The starting design is a nanobody modelled against a bacterial DUF5615 domain-containing protein. Every structure and binding outcome here is computed, and none is measured.

Target sequence: MKLLADENIDKPIVARLRVDGHIVFYVAEIGPGLPDNKVIELSNKEEALLLTADKDFGELVFRQSLIMQGVILIRLAGLPSGYKAELVSKVIKEHI

Starting nanobody, numbered sequentially along the chain: QVQLVESGGGLVQPGGSLRLSCVDSRSISSYTVRNWYRQAPGKERELVAALFPSDVTNYADSVKGRFTISRDNAKNTVYLQMRDLKPEDTAVYYCNLKDLTGSGKAPWGQGTQVTVSS

The predicted pose of the binder on its target:
Amino acid sequence: MKLLADENIDKPIVARLRVDGHIVFYVAEIGPGLPDNKVIELSNKEEALLLTADKDFGELVFRQSLIMQGVILIRLAGLPSGYKAELVSKVIKEHI
Amino acid sequence: QVQLVESGGGLVQPGGSLRLSCVDSRSISSYTVRNWYRQAPGKERELVAALFPSDVTNYADSVKGRFTISRDNAKNTVYLQMRDLKPEDTAVYYCNLKDLTGSGKAPWGQGTQVTVSS
């Protein structure tokens, strides 16, 4: 599936999702500091599911249906990056 | 073999314009993000512009309104149109084409020098 990973997503999560065969647009690689309106525009134009760890942005996108493909809010602070990557991979596979 | 060739640089006066080109001998996929970077002497390489497969663009704040990224898929070419050039734009400019399918990384090219001085 196509995913847009916001700047606040850990690199190991992105790496794992690419190994799983997903197409991942990672904001940190392409344009750090992309404003929220560009993230929304890009997610919709690329038909990508938003992956973000920013609670306020994630909840706004969800409540106002700003992204057609939807949003996954990651709230896994304090966990090792490798474990976060495995958990996110599992959640995405279960929702396909 | 993948080879990126940047061209179009040169010496220009402040306020002038240049158009940079980047040619890639490969067919560009529907998952390719096209980027321009620049590096001034003694500084880190910085992103200047990005063009996404859907034609969404992003620019560094320092070049917004002055630079335009574009493409010509028939020629496998990415452009950077630079206008109102300033001395702080002096750098070596590199293109980089990133395929998001996870197949191979495109190497950096030699770059093209842009020098803005009176």
């Amino acid at each position: 599936m196509k995913l847009l990973a916001d700047e606040n997503i850990d690199k190991p999560i992105v790496a794992r999702l690419r190994v799983d065969g997903h197409i991942v647009f990672y904001v940190a690689e392409i344009g750090p500091g992309l404003p929220d309106n560009k993230v929304i525009e890009l997610s919709n134009k690329e038909e990508a599911l938003l992956l973000t760890a920013d609670k306020d942005f994630g909840e706004l996108v969800f409540r106002q249906s700003l992204i057609m493909q939807g949003v996954i809010l990651i709230r896994l602070a304090g966990l090792p990056s490798g474990y976060k990557a495995e958990l996110v991979s599992k959640v995405i596979k279960e929702h396909i | 073999q993948v080879q990126l060739v940047e061209s179009g640089g040169g010496l220009v006066q402040p306020g002038g314009s240049l158009r940079l080109s980047c040619v890639d001998s490969r067919s560009i996929s529907s998952y390719t993000v096209r980027n321009w970077y620049r590096q001034a002497p003694g500084k880190e390489r910085e992103l200047v512009a990005a063009l996404f497969p859907s034609d969404v663009t992003n620019y560094a704040d320092s070049v917004k309104g002055r630079f335009t990224i574009s493409r010509d898929n028939a020629k496998n070419t990415v452009y950077l149109q630079m206008r109102d050039l300033k001395p702080e734009d002096t750098a070596v400019y590199y293109c980089n084409l990133k395929d998001l399918t996870g197949s191979g990384k495109a190497p950096w090219g030699q770059g093209t020098q842009v020098t803005v001085s009176s």

The binder's three loops gather around target Phe25, a strand residue touched by Val33 of CDR1, Phe52 and Pro53 of CDR2, and Leu100 of CDR3. CDR2 also lies along the target helix running from Lys38 to Glu46, while binder Tyr31 and Thr101 rest on target Ile23. Each round alters the best design so far, the incumbent, and is judged against it. Substitutions always name binder residues.

Round 1. Does predicted binding rise after Pro53Ala + Ser54Pro? In CDR2, Pro53 rests on target Phe25 and Glu46, while Ser54 touches Lys45 and hydrogen-bonds to Glu46 through both backbone and side chain.

Result: No, it falls, and no reliable pose emerges. Proline has neither a backbone NH nor a hydroxyl, so it probably forfeits both bonds, though losing the ring at 53 may also matter. The starting design remains the incumbent.

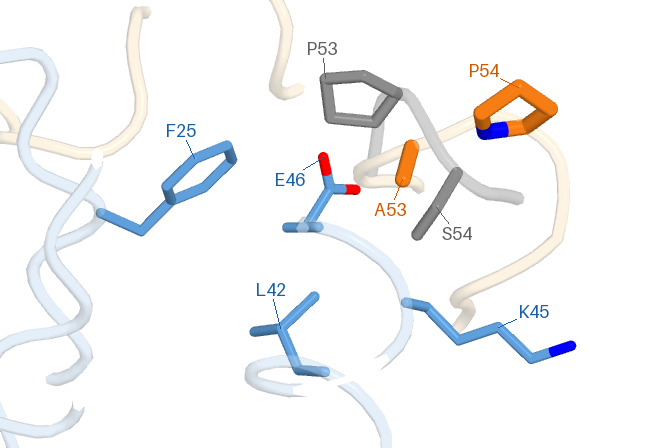
Pro53Ala + Ser54Pro overlaid on the earlier pose, with old side chains gray, new ones orange, and target Phe25, Leu42, Lys45 and Glu46 blue. These views use one predicted model apiece and draw its polar contacts as dashes; the text counts only contacts that most of the models share.

Round 2. Does Tyr31Trp + Asn58Lys + Leu100Gly strengthen or weaken the modelled complex? Tyr31 lies against target Lys2 and Ile23, Asn58 against Leu34, and Leu100 against Phe25.

Result: It weakens it, leaving the binder's placement uncertain. Glycine removes a hydrophobic contact and loosens CDR3, but the larger ring or added charge could equally be responsible.

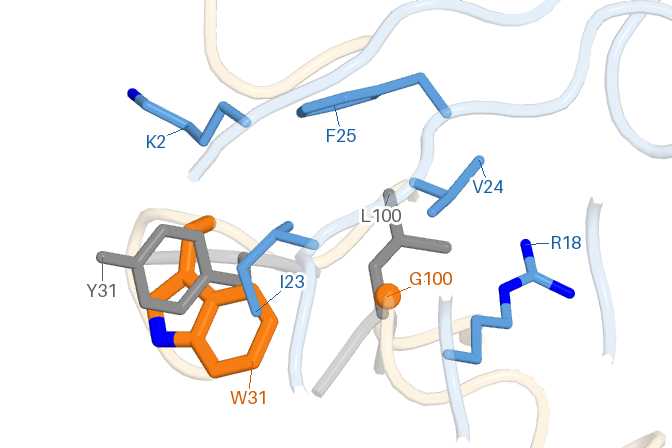
Tyr31Trp and Leu100Gly overlaid on the earlier pose, near target Lys2, Ile23 and Phe25.

Round 3. Does Tyr31Leu + Val33Phe weaken or strengthen predicted binding? Both sit in CDR1, Tyr31 on target Lys2 and Ile23, and Val33 on Phe25 and Ile30.

Result: It weakens it, with no dependable pose. Phenylalanine may overfill the space valine occupies, and leucine offers less flat surface than tyrosine.

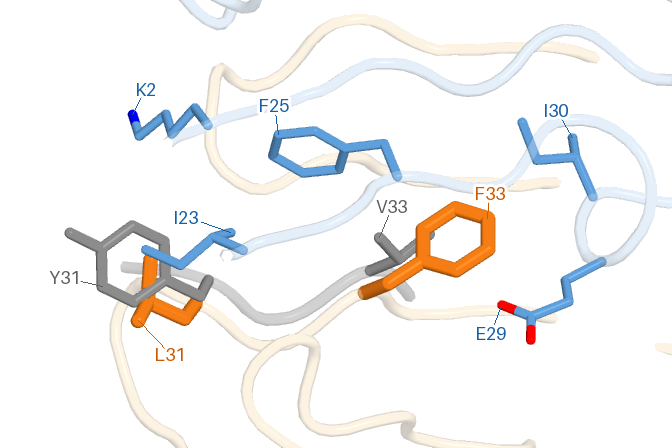
Tyr31Leu + Val33Phe with target Lys2, Ile23, Phe25 and Ile30.

Round 4. Is Tyr31Phe + Pro53Leu + Val56Ile a stronger binder in the model? Tyr31 touches target Lys2 and Ile23, Pro53 touches Phe25 and Glu46, and Val56 nestles among Glu41, Leu42 and Lys45.

Result: No, it is predicted to be weaker and cannot be placed with confidence. Two substitutions are conservative, but leucine removes a ring that may hold CDR2 in shape.

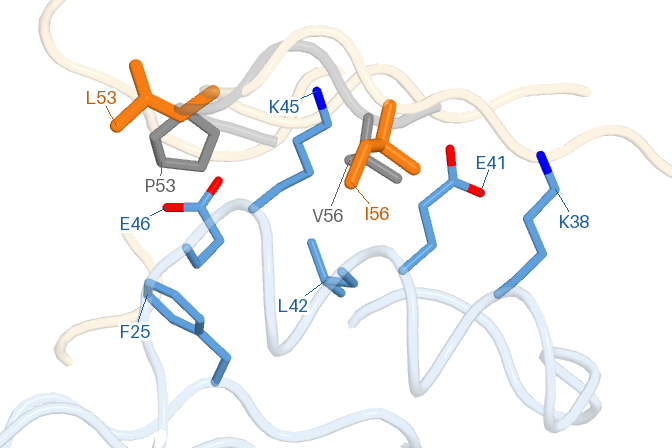
Pro53Leu and Val56Ile beside target Phe25, Glu41, Leu42, Lys45 and Glu46.

Round 5. Does predicted binding survive Ala50Leu + Ser54Asn + Asn58Met intact? In CDR2, Ala50 grazes target Ile30, Ser54 bonds to Glu46, and Asn58 touches Leu34.

Result: No, it weakens, and the pose is unresolved. Asparagine can donate hydrogen bonds, but perhaps not at serine's short reach, and the other two substitutions add bulk.

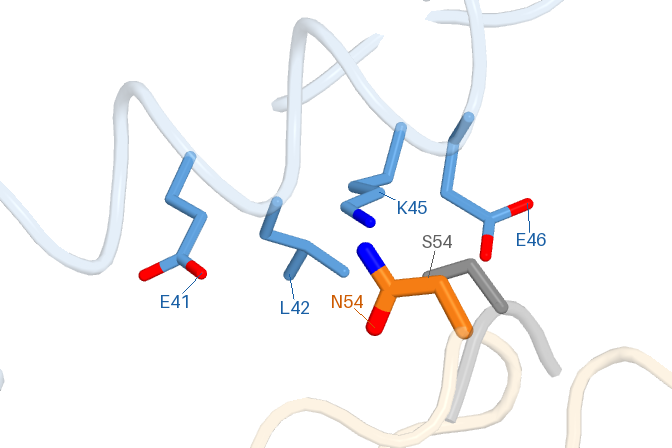
Ser54Asn with target Glu41, Leu42, Lys45 and Glu46.

Round 6. What does Val56Glu + Lys98His do to the computed strength of the complex? Val56 contacts target Glu41, Leu42 and Lys45, and Lys98 of CDR3 brushes Glu29.

Result: It weakens it, and no convincing pose remains. Glutamate might pair with Lys45, but it would also bring charge against Leu42 and near Glu41. Histidine gives up most of the positive charge beside Glu29.

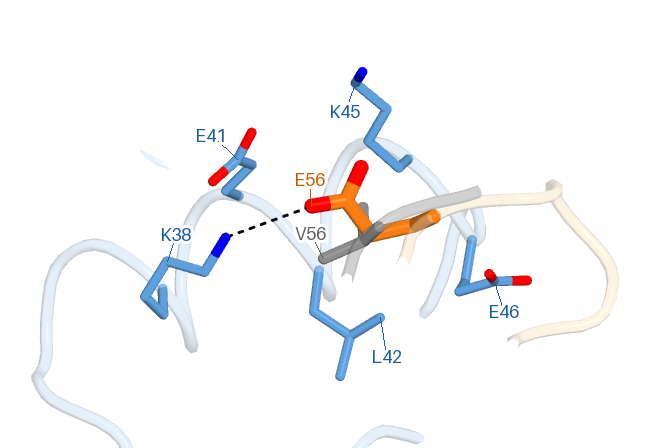
Val56Glu among target Lys38, Glu41, Leu42 and Lys45.

Round 7. Does predicted binding rise after Phe52Tyr + Leu100Arg? Phe52 sits among target Phe25, Ile30 and Leu42, and Leu100 also leans on Phe25.

Result: No, it falls, without a trustworthy pose. Both substitutions bring polar groups to a hydrophobic patch, where they may lose water without gaining a partner.

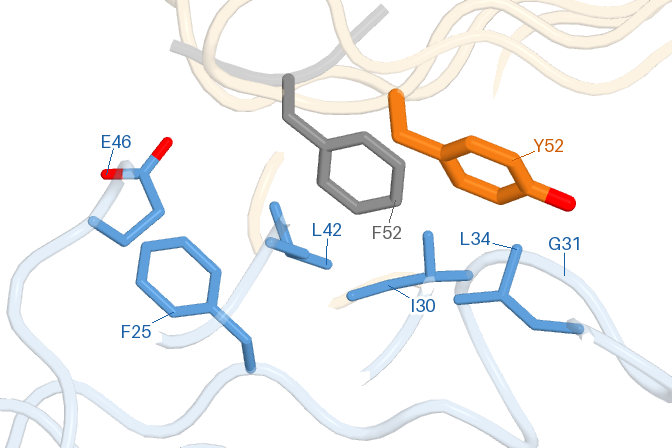
Phe52Tyr with target Phe25, Ile30 and Leu42.

Round 8. Does Val33Met + Asn58Trp strengthen or weaken the modelled complex? Val33 meets target Phe25 and Ile30, and Asn58 meets Leu34 in a target loop.

Result: It weakens it, and the docking is uncertain. A second enlargement at 33 suggests limited room there, although tryptophan's share is unknown.

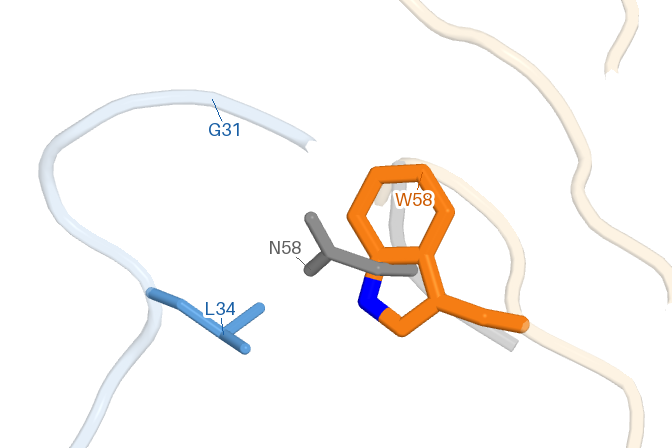
Asn58Trp near target Gly31 and Leu34.

Round 9. Does Ala50Phe + Asn58Ser + Lys98Arg weaken or strengthen predicted binding? Ala50 and Lys98 only skim target Ile30 and Glu29, respectively, while Asn58 rests on Leu34.

Result: It weakens it, with no settled pose. As with leucine earlier, bulk at 50 may crowd Ile30. A light contact need not mean spare room.

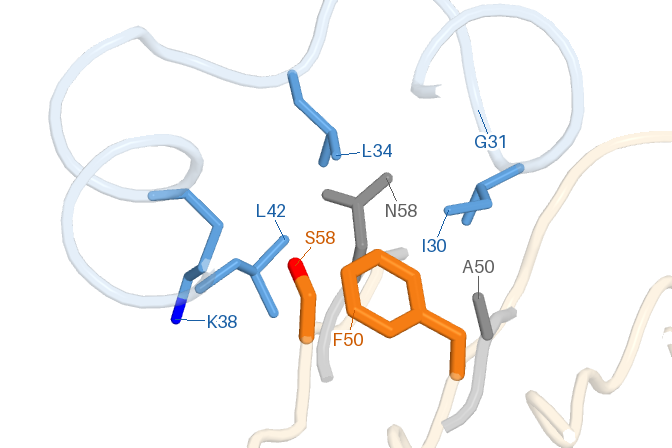
Ala50Phe and Asn58Ser with target Ile30, Gly31 and Leu34.

Round 10. Is Asn35Arg + Pro53Leu a stronger binder in the model? Asn35 of CDR1 just reaches target Ile30, and Pro53 touches Phe25 and Glu46.

Result: No, it is predicted to be weaker, and its position is unclear. Every variant lacking Pro53 has lost ground, consistent with a shaping role, but a long cation beside Ile30 is also suspect.

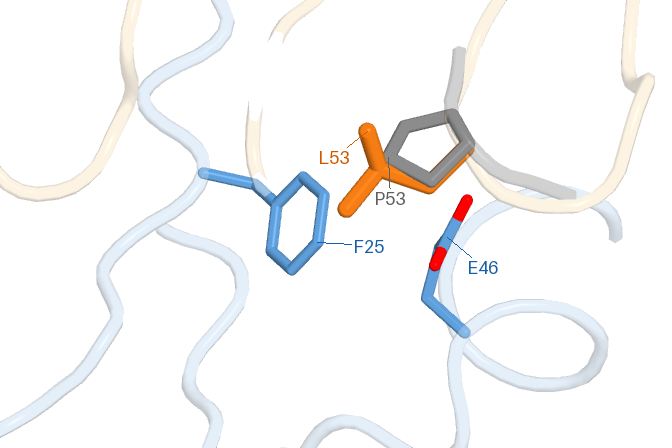
Pro53Leu beside target Phe25 and Glu46.

Round 11. Does predicted binding survive Val56Ile + Thr57Ile intact? Val56 lies on target Glu41, Leu42 and Lys45, and the backbone of Thr57 hydrogen-bonds to Lys38.

Result: No, it weakens, and no reliable pose is found. Isoleucine could in principle keep both interactions, so the contacts do not explain the loss.

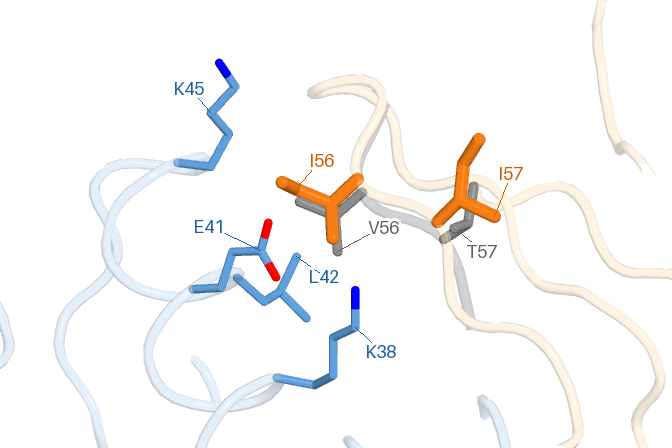
Val56Ile + Thr57Ile along target Lys38, Glu41, Leu42 and Lys45.

Round 12. What does Asn58Tyr + Leu100Ala do to the computed strength of the complex? Asn58 touches target Leu34, and Leu100 touches Phe25.

Result: It strengthens it greatly, and this variant becomes the incumbent. Tyr58 covers target Leu34 and Pro35. Ala100 still touches Phe25, and its backbone now hydrogen-bonds to Arg18 and to the backbone of Val24. Binder framework residue Tyr37 gains a bond to the backbone of target Ile30.

The smaller side chain plausibly lets CDR3 approach the strand closely enough for main-chain bonding. Unlike glycine, alanine keeps a methyl for packing and limits flexibility. Still, neither substitution is tested alone.

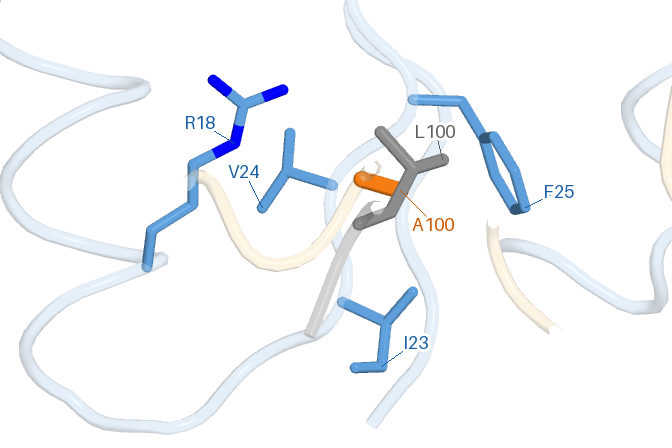
Leu100Ala with target Arg18, Ile23, Val24 and Phe25.

Round 13. Does predicted binding rise after Ser54Tyr + Tyr58Ile? Ser54 touches target Lys45 and bonds twice to Glu46, while Tyr58 spans Leu34 and Pro35.

Result: No, it falls, so the incumbent stays. Tyr54 merely leans on Glu46, losing both bonds and the Lys45 contact, and Ile58 reaches only Leu34. The lost bonds are a likely cost, since serine's compact hydroxyl suits a nearby carboxylate.

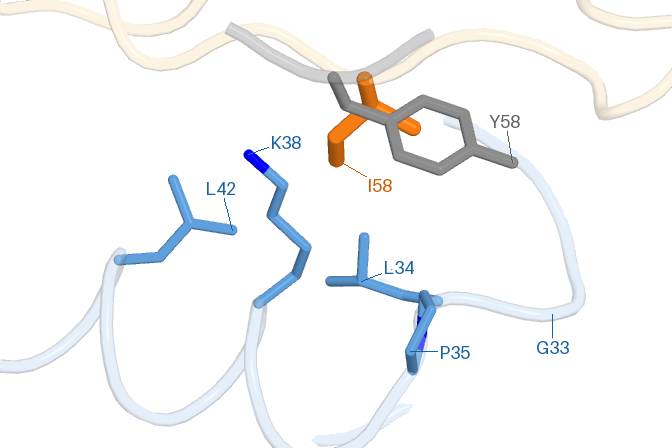
Tyr58Ile near target Leu34 and Pro35.

Round 14. Does Tyr58Asn + Thr101Arg strengthen or weaken the modelled complex? Tyr58 covers target Leu34 and Pro35, and Thr101 of CDR3 now only grazes Arg18 and Ile23.

Result: It strengthens it, and both substitutions carry forward. Asn58 touches just Leu34, and Arg101 makes the same glancing contacts as threonine. Target Ile30 gains contact with binder Asn35 and loses it with Phe52. These shifts do not clearly explain the gain. Tyr58 is evidently dispensable here, which points toward Ala100 as the main contributor in round 12.

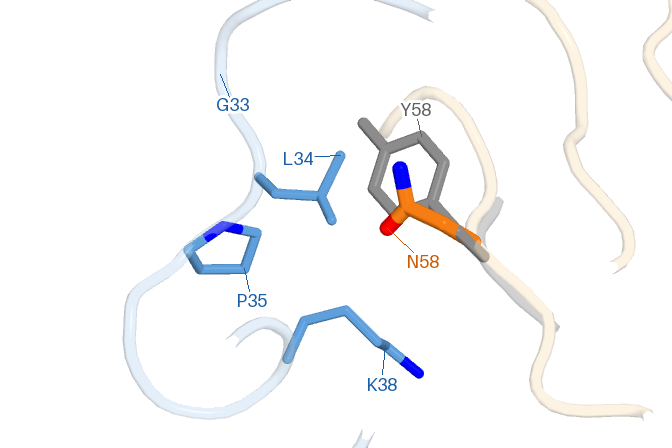
Tyr58Asn near target Leu34 and Pro35.

Round 15. Does Phe52Glu + Ala100Ser weaken or strengthen predicted binding? Phe52 rests on target Phe25 and Leu42. Ala100 touches Phe25 and bonds through its backbone to Arg18 and Val24.

Result: It weakens it sharply, and the binder can no longer be placed reliably. Swapping an aromatic ring for a charge on the hydrophobic patch is the likelier cause, though serine also adds polarity beside Phe25.

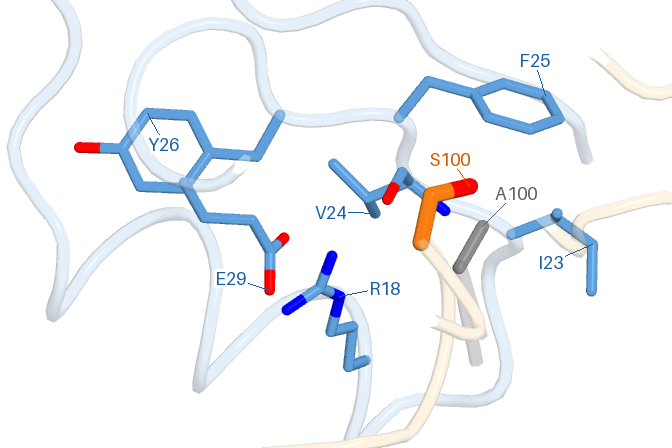
Ala100Ser overlaid on the earlier pose, with target Arg18, Val24 and Phe25.

Round 16. Is Gly102Thr + Ser103Asn + Ala106Pro a stronger binder in the model? All three lie in CDR3, where Gly102 brushes target Arg18 and the other two make no lasting contact.

Result: Yes, it is predicted to be stronger and becomes the incumbent. The backbone of Thr102 bonds to Arg18. Asn103 lies against target Ala15 and Arg18, bonding to the backbone of Ala15. Pro106 stays clear of the target.

The loop probably benefits from gripping this second helix, and replacing glycine and adding proline may stiffen it. The gain comes even though binder Lys98 loses contact with Ile30 and nears the like-charged Arg18.

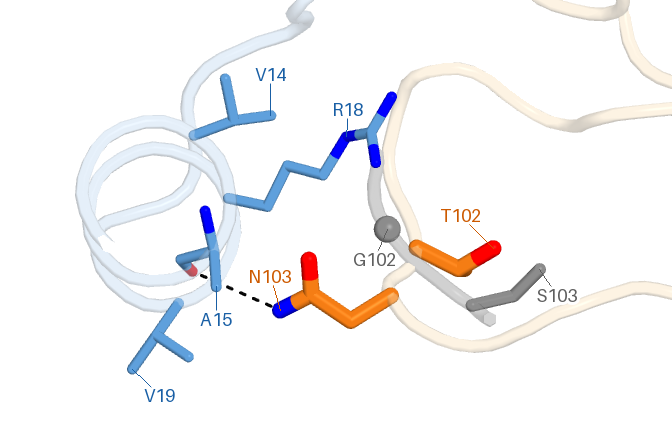
Gly102Thr and Ser103Asn, with the old binder overlaid on the new pose, beside target Val14, Ala15, Arg18 and Val19.

Round 17. Does predicted binding survive Ser54Trp + Thr57Asp + Lys98Asn intact? Ser54 touches target Lys45 and bonds to Glu46, the Thr57 backbone bonds to Lys38, and Lys98 lies on Glu29 near Arg18.

Result: No, it weakens greatly, with no credible pose. Tryptophan probably disrupts the bonds to Glu46, as tyrosine did. Any benefit from an acid near Lys38, or from removing a charge near Arg18, is not enough to compensate.

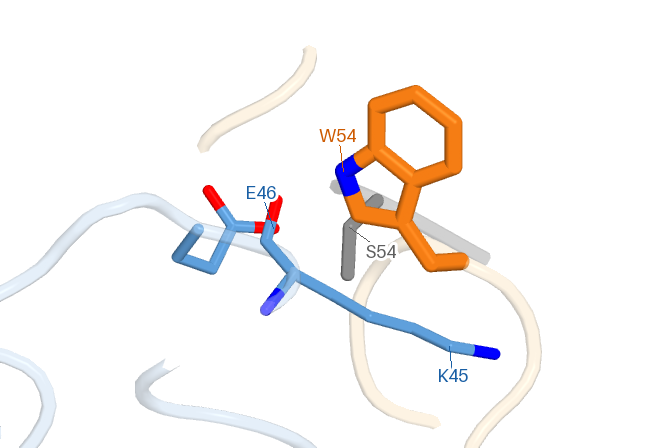
Ser54Trp beside target Lys45 and Glu46.

The best design overall comes from round 16. It carries Leu100Ala + Thr101Arg + Gly102Thr + Ser103Asn + Ala106Pro, all in CDR3, with position 58 back to asparagine. Its modelled interface is confident, and its predicted binding is far stronger than the starting design's.

Final sequence: QVQLVESGGGLVQPGGSLRLSCVDSRSISSYTVRNWYRQAPGKERELVAALFPSDVTNYADSVKGRFTISRDNAKNTVYLQMRDLKPEDTAVYYCNLKDARTNGKPPWGQGTQVTVSS

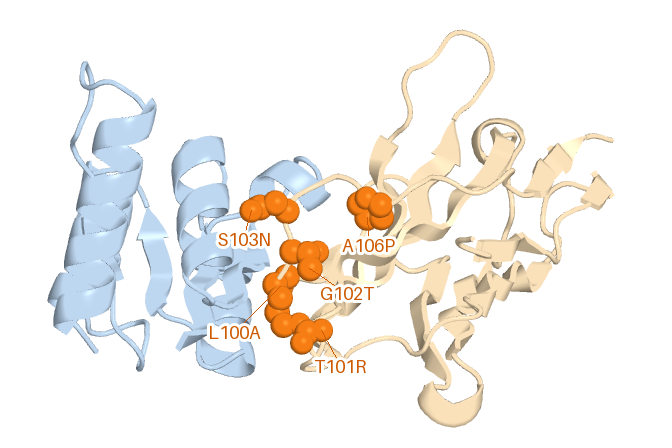
The final complex, with the target pale blue, the binder pale orange, and side chains that differ from the start as orange spheres.

What does this target want? Substitutions always came in groups, so preferences at single positions are inferences. The predictions favor nonpolar cover for target Phe25, Ile30 and Leu42, with compact Val33 and Ala50, aromatic Phe52 and rigid Pro53, supported by framework Tyr37 and Leu47 at Ile30. Along the Lys38 to Glu46 helix, they favor a small hydrogen-bond donor at 54, valine at 56, and the backbone bond from Thr57. Position 58 needs no large ring.

In CDR3, the predictions favor a small nonpolar residue at 100, whose backbone can pair with target Val24, followed by residues that touch Ile23 and hydrogen-bond to Arg18 and Ala15. They disfavor extra bulk at 33 and 50, polar or charged groups at 52, an acid at 56, and replacing Pro53 or Ser54.